# Substitutions in a nanobody against a Tsi6 domain-containing protein

The target is a Tsi6 domain-containing protein from Cyanophyceae.

Target sequence: MEVKQQELIKLIDKAVDIAQQMEKTQKSNTHHLNQLVTVLRTIKNDALKGSLEPSKGIVTLGLSRQVADWIEPLDSPLLTIVGEIEKYYQKHLN

Starting nanobody, numbered sequentially along the chain: QVQLQESGGGLVQPGGSLRLSCAASGFTSTIIFMSWVRQAPGEGREWVSTILWDEGDTYYADSVEGRFTIARDNVKNTLYLLMDSLKSDDTAVYYCARSFGLRPGIGALYWGQGTQVTVSS

Co-folded model of the target and the binder:
Amino acid sequence: MEVKQQELIKLIDKAVDIAQQMEKTQKSNTHHLNQLVTVLRTIKNDALKGSLEPSKGIVTLGLSRQVADWIEPLDSPLLTIVGEIEKYYQKHLN
Amino acid sequence: QVQLQESGGGLVQPGGSLRLSCAASGFTSTIIFMSWVRQAPGEGREWVSTILWDEGDTYYADSVEGRFTIARDNVKNTLYLLMDSLKSDDTAVYYCARSFGLRPGIGALYWGQGTQVTVSS
């Protein structure tokens, strides 16, 4: 497993941890948080298998847009970490 | 190589029906969401509908709910949009898209070339 894939997975693990902590404290977003965790785990599994397509420097994972549609406030750590995942994927898994 | 190829568009009268198809190939990662997005002349792209590929759950924009049906064939890796009760406001280029969210934005993973739907009397 490549170093770049390991870094992506570390970021994904952080995002899952944040989402799960928020789930303990925010009843109104439980459905959105559960869906995001499912998506993040799917991406992680594809990365572990080496089956995640390269970004080609252009393609994004869509995570920031998805989270921004329901998250408040917009400076949430969850929005920040999914943005880091997208940036890393786009820049380094090209 | 990842490819999405739309087909099935055309000219129809108001009240008519069309079925759009999108053939998906070349994906090595897990498909979670597939969507239809449309763009009318001079407008931005508008999300139409999304399906969860494995689970089959469907989601629709308010403007099409009750008139359009999204479907998929997991064996053929083909996405469909069944459009009924078409109105002039439905005139647009229709794109299929793959993303990791329910509503793909401009930065969605992959887009097809689009298929033109024209609704006019």

All structures and changes in binding described here are computed, not measured.

## G101->F

With G101->F in CDR3, the nanobody is predicted to bind better. Glycine only grazes target Q66, whereas phenylalanine lies against target Q35, V39, L63 and Q66, probably burying nonpolar surface that glycine cannot reach. The pose also shifts: binder I106 meets target R65 and binder L109 meets target L61, while binder I32 and F33 leave target V39. This variant becomes the parent.

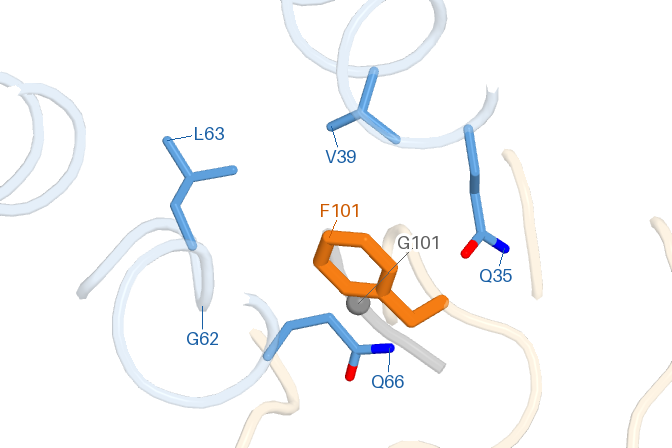
G101->F, with the old residue in gray, the new one in orange and target Q35, V39, G62, L63 and Q66 in blue. Here and below, any dashes link polar atoms that lie close in one sampled model; the description keeps to bonds found in a majority of the models.

## Y110->R

The modelled interaction gets far weaker with Y110->R in CDR3. The parent's tyrosine rests on target V59, and the variant cannot be placed reliably on the target. A flexible, charged side chain is presumably a poor replacement for a ring against valine. Y110 stays.

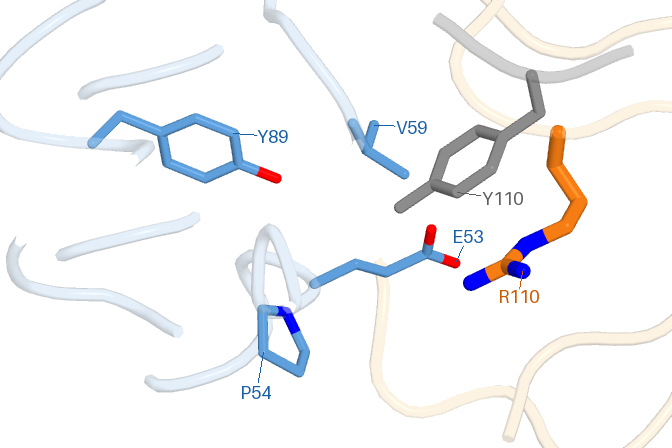
Y110->R with target E53, P54, V59 and Y89.

## S29->K

The CDR1 variant S29->K is predicted to bind much worse and is dropped. Serine fits against target D46 and L52, makes a backbone-to-backbone hydrogen bond with target S51, and bonds to target E53 through both backbone and hydroxyl. Lysine yields no dependable pose. Although the acidic neighbours might seem to invite a positive charge, the site may be too tight for so long a side chain.

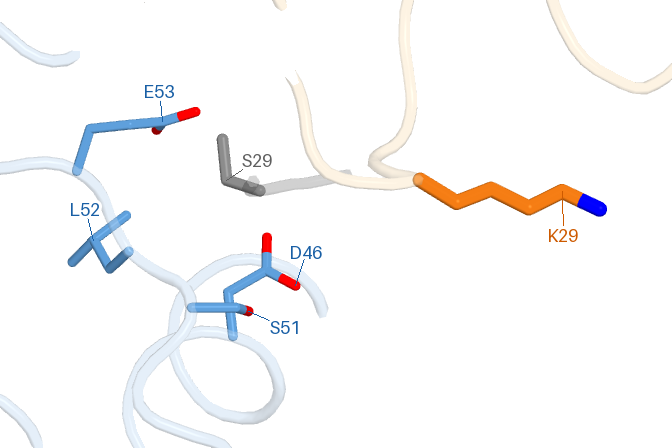
S29->K laid onto the parent's pose, with target D46, S51, L52 and E53.

## F101->L

F101->L in CDR3 weakens the modelled interaction. Leucine keeps target L63 and Q66 and adds G62, but gives up Q35 and V39. Binder I32 regains target V39 without making up the difference. The broader aromatic ring seems to span this patch better, and F101 is retained.

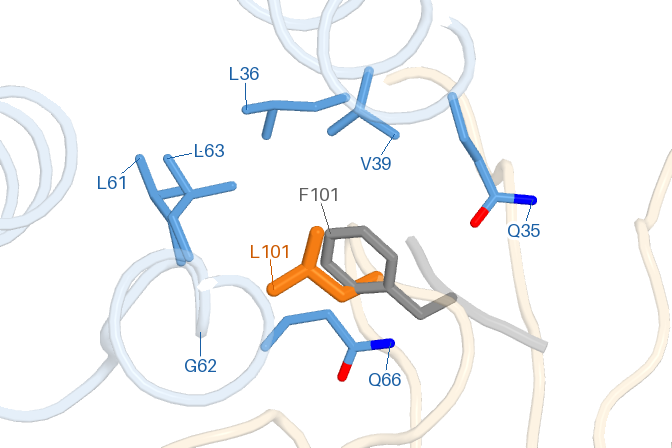
F101->L among target Q35, V39, G62, L63 and Q66.

## G26->A

Predicted binding is far worse after G26->A in CDR1, so glycine stays. G26 only brushes target E53, yet the alanine variant has no reliable pose. So slight a contact does not explain the result; the loop may need a backbone conformation that glycine adopts more easily.

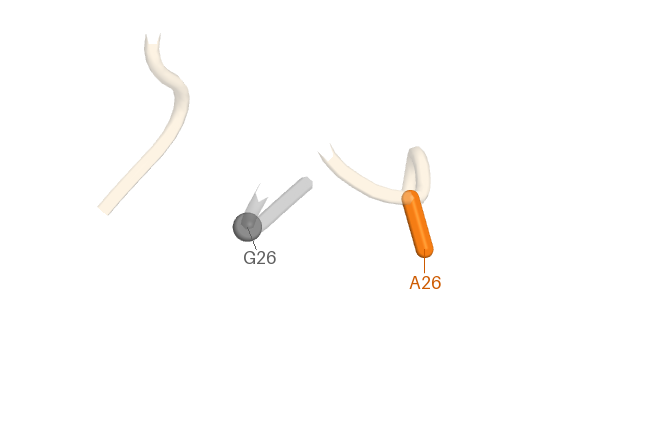
G26->A laid onto the parent's pose, with no target residue near enough to draw.

## F100->M

The CDR3 variant F100->M is predicted to bind worse and is set aside. In the parent's pose, phenylalanine covers target V39, I43 and L61. Methionine keeps V39 and I43 but loses L61, suggesting that a flat ring bridges the target's helix and loop better than a slender, flexible chain.

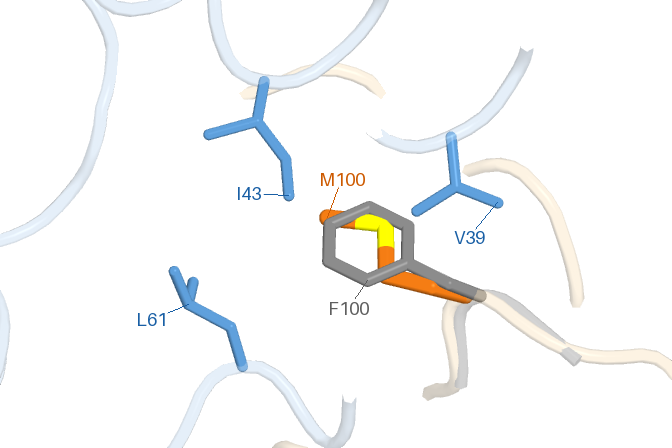
F100->M with target V39, I43 and L61.

## S29->N

With S29->N in CDR1, the modelled interaction gets much weaker. No trustworthy pose replaces serine's hydrogen-bonded fit at target S51 and E53. Asparagine can also form hydrogen bonds, so polarity alone appears insufficient, and its larger amide may not suit the geometry. The parent is unchanged.

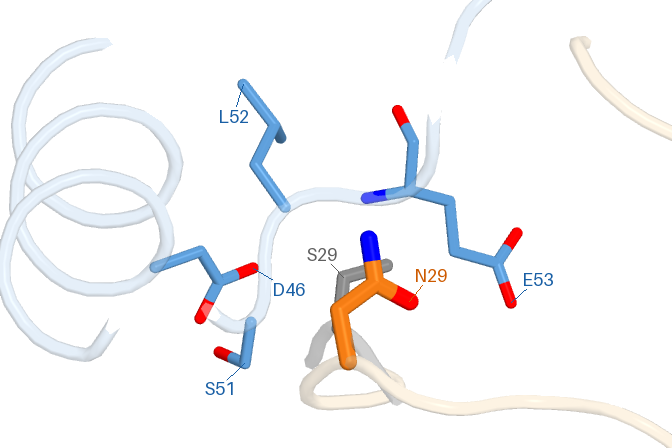
S29->N beside target D46, S51, L52 and E53.

## S29->L

S29->L is predicted to bind far worse, and serine is kept. Leucine could in principle pair with target L52, but it removes the hydroxyl that bonds to target E53, and the variant's placement is uncertain. Charged, polar and nonpolar replacements fare alike, which points to a need for serine's small size, its hydroxyl, or both.

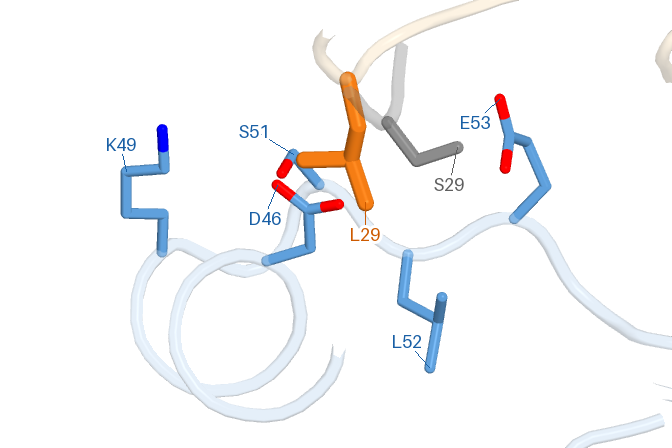
S29->L laid onto the parent's pose, with target D46, K49, S51, L52 and E53.

## F27->H

The modelled interaction gets weaker with F27->H in CDR1. Either ring makes only glancing contact with target E53, and the differences appear in CDR3. Binder R103 and G107 gain backbone hydrogen bonds to target Q66 and G62, respectively, while binder F100 loses target L61. F27, which is retained, may help position the loops from within the nanobody.

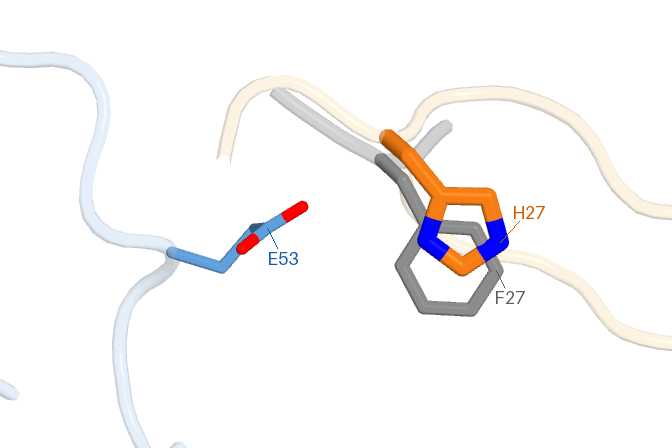
F27->H near target E53.

## F100->Y

F100->Y in CDR3 is predicted to bind better and gives the new parent. Tyrosine covers target V39, I43 and L61 just as phenylalanine does, so the contacts leave the gain unexplained. The ring preserves the nonpolar fit, and its hydroxyl may suit the polar edge of the patch, although no new hydrogen bond is seen.

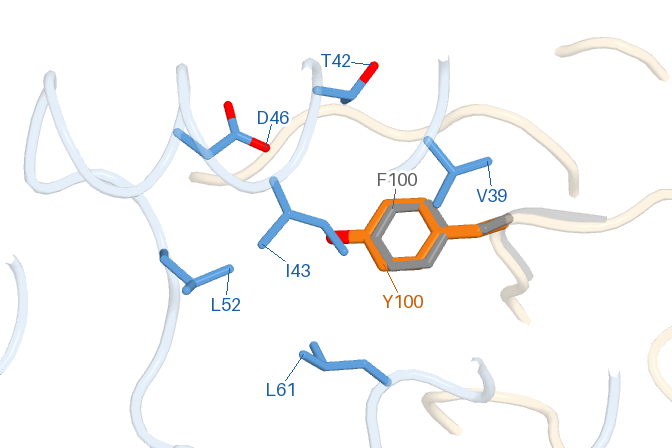
F100->Y with target V39, T42, I43, D46, L52 and L61.

## I32->T

Predicted binding is about the same with I32->T in CDR1. Isoleucine leans on target T42, which the smaller, more polar threonine hardly reaches. That packing apparently contributes little, and the parent keeps I32.

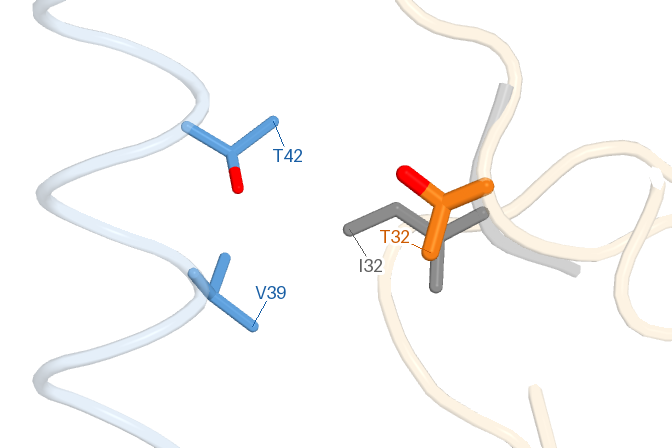
I32->T beside target V39 and T42.

## R98->Y

R98->Y in CDR3 makes the modelled interaction far weaker and is not adopted. Arginine forms a salt bridge with target E53, whereas neutral tyrosine scarcely meets it. The pose shifts: binder V2 leaves target E53, and binder T28 loses its packing on target S51 and its backbone hydrogen bond to E53. New packing of binder S29 on target E53, and of binder I32 and F33 on target V39, does not compensate. The cost may owe as much to the bulky ring disturbing CDR1 as to the missing charge.

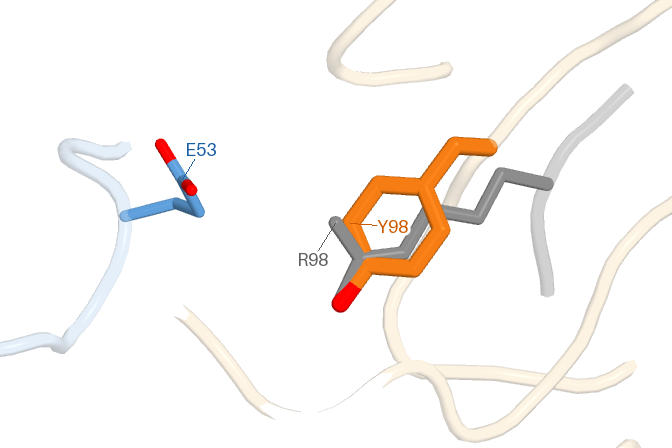
R98->Y with target E53.

## S29->K in the Y100 parent

In the parent carrying Y100, S29->K is again predicted to bind much worse and is discarded. Serine's hydrogen bonds to target S51 and E53 give way to an uncertain pose. The tyrosine in CDR3 does not seem to relax the demands on this CDR1 position.

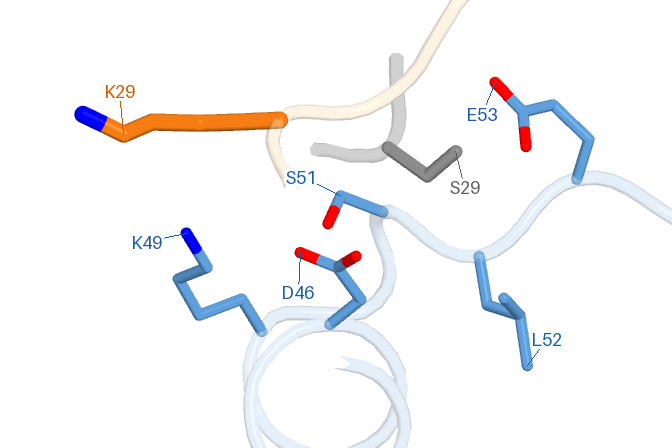
S29->K laid onto the Y100 parent's pose, with target D46, K49, S51, L52 and E53.

## T28->F

The modelled interaction gets much weaker with T28->F in CDR1. Threonine sits against target S51 and hydrogen-bonds to its backbone, while its own backbone bonds to target E53. The variant has no dependable pose, plausibly because phenylalanine lacks the hydroxyl and is too bulky for this close approach. T28 stays.

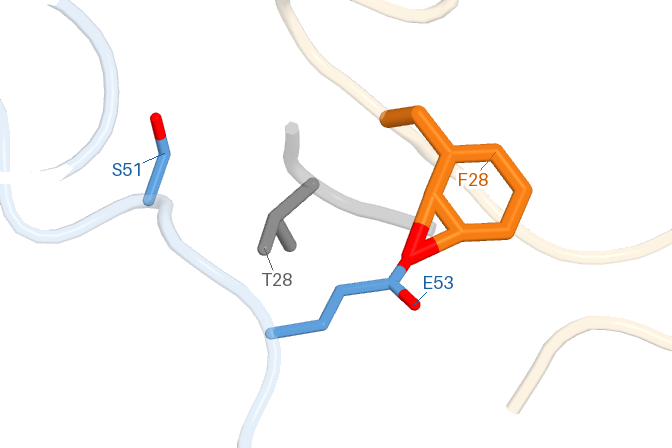
T28->F beside target S51 and E53.

## Y100->W

The CDR3 variant Y100->W is predicted to bind worse, so tyrosine remains. Tryptophan still covers target V39, I43 and L61 and even adds a hydrogen bond to the L61 backbone. These contacts do not account for the loss, but the double ring may be too large to sit comfortably where a single ring fits.

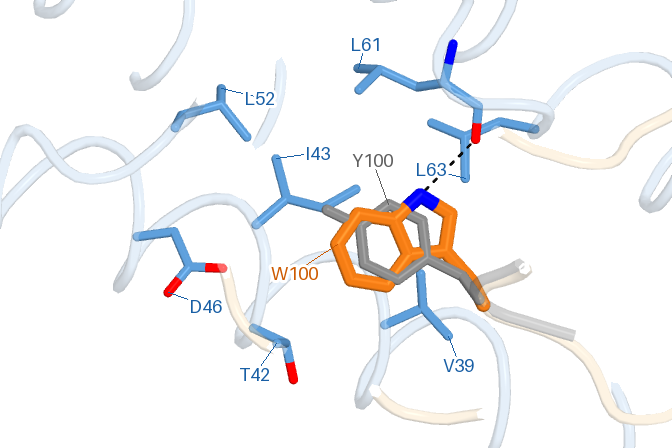
Y100->W among target V39, T42, I43, D46, L52, L61 and L63.

## L109->T

With L109->T in CDR3, the modelled interaction gets stronger, and the variant becomes the parent. Both side chains rest on target L61, and binder R98 loses its salt bridge to target E53, so the contacts offer no clear reason for the gain. The shorter, branched threonine may let the loop settle more favorably. The result also suggests that the salt bridge is dispensable here, and that its loss alone may not explain R98->Y.

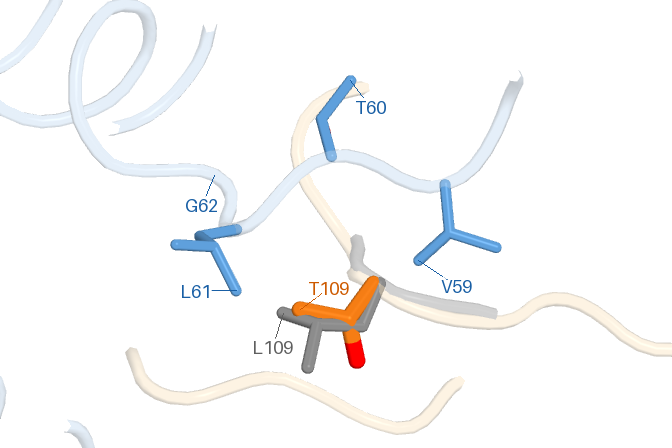
L109->T with target V59, T60, L61 and G62.

## R103->N

R103->N in CDR3 leaves predicted binding essentially unchanged. Neither residue holds a lasting contact with the target, which is probably why removing the charge matters little. The parent keeps R103.

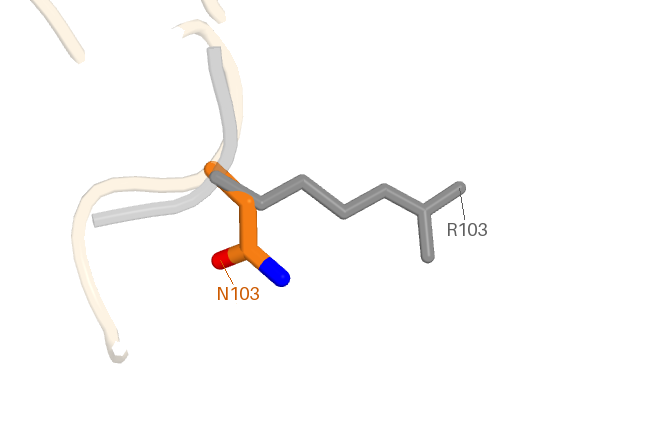
R103->N, with no target residue near enough to draw.

## L102->P

The CDR3 variant L102->P is predicted to bind about as well as the parent and is not carried forward. Leucine has no consistent target contact, and proline only skims target Q35. The loop appears to tolerate proline's rigidity without benefiting from it.

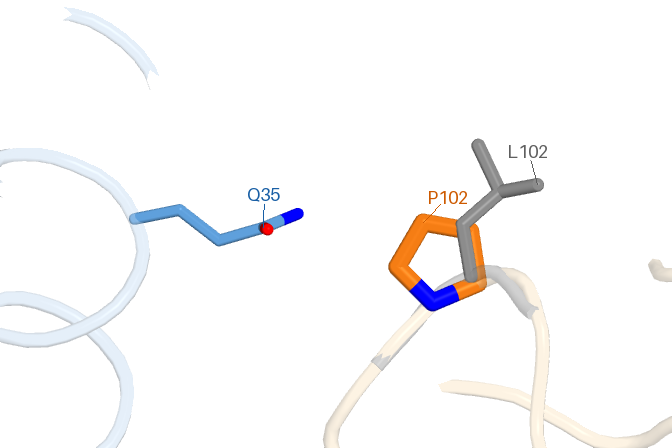
L102->P near target Q35.

## Final design: G101->F, F100->Y and L109->T

The best design combines these three substitutions. It is predicted to bind far better than the starting nanobody, and its interface is modelled with confidence.

Final sequence: QVQLQESGGGLVQPGGSLRLSCAASGFTSTIIFMSWVRQAPGEGREWVSTILWDEGDTYYADSVEGRFTIARDNVKNTLYLLMDSLKSDDTAVYYCARSYFLRPGIGATYWGQGTQVTVSS

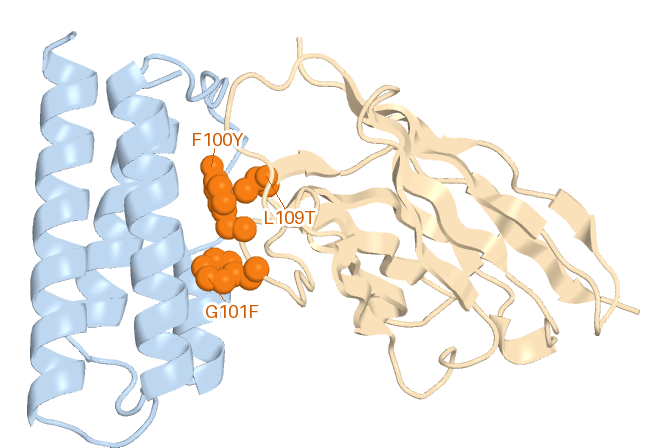
The final complex, with the target in pale blue, the binder in pale orange and the side chains that differ from the start as orange spheres.

The predictions favor a binder that pairs a precise polar fit in CDR1 with aromatic packing in CDR3. Binder T28, S29 and T30 supply small hydroxyl side chains and backbone hydrogen bonds for target D46, S51 and E53. Binder position 100 does best with a single ring, preferably tyrosine, over target V39, I43 and L61, and position 101 with phenylalanine across target Q35, V39, L63 and Q66. Tyrosine at binder position 110 suits target V59, and threonine is favored over leucine at 109, beside target L61.

The predictions argue against larger residues at binder positions 28 and 29, methionine or tryptophan at 100, leucine or glycine at 101, tyrosine at 98 and arginine at 110. Binder G26 and F27 are best preserved despite their slight contact with the target, whereas positions 32, 102 and 103 tolerate the substitutions tried.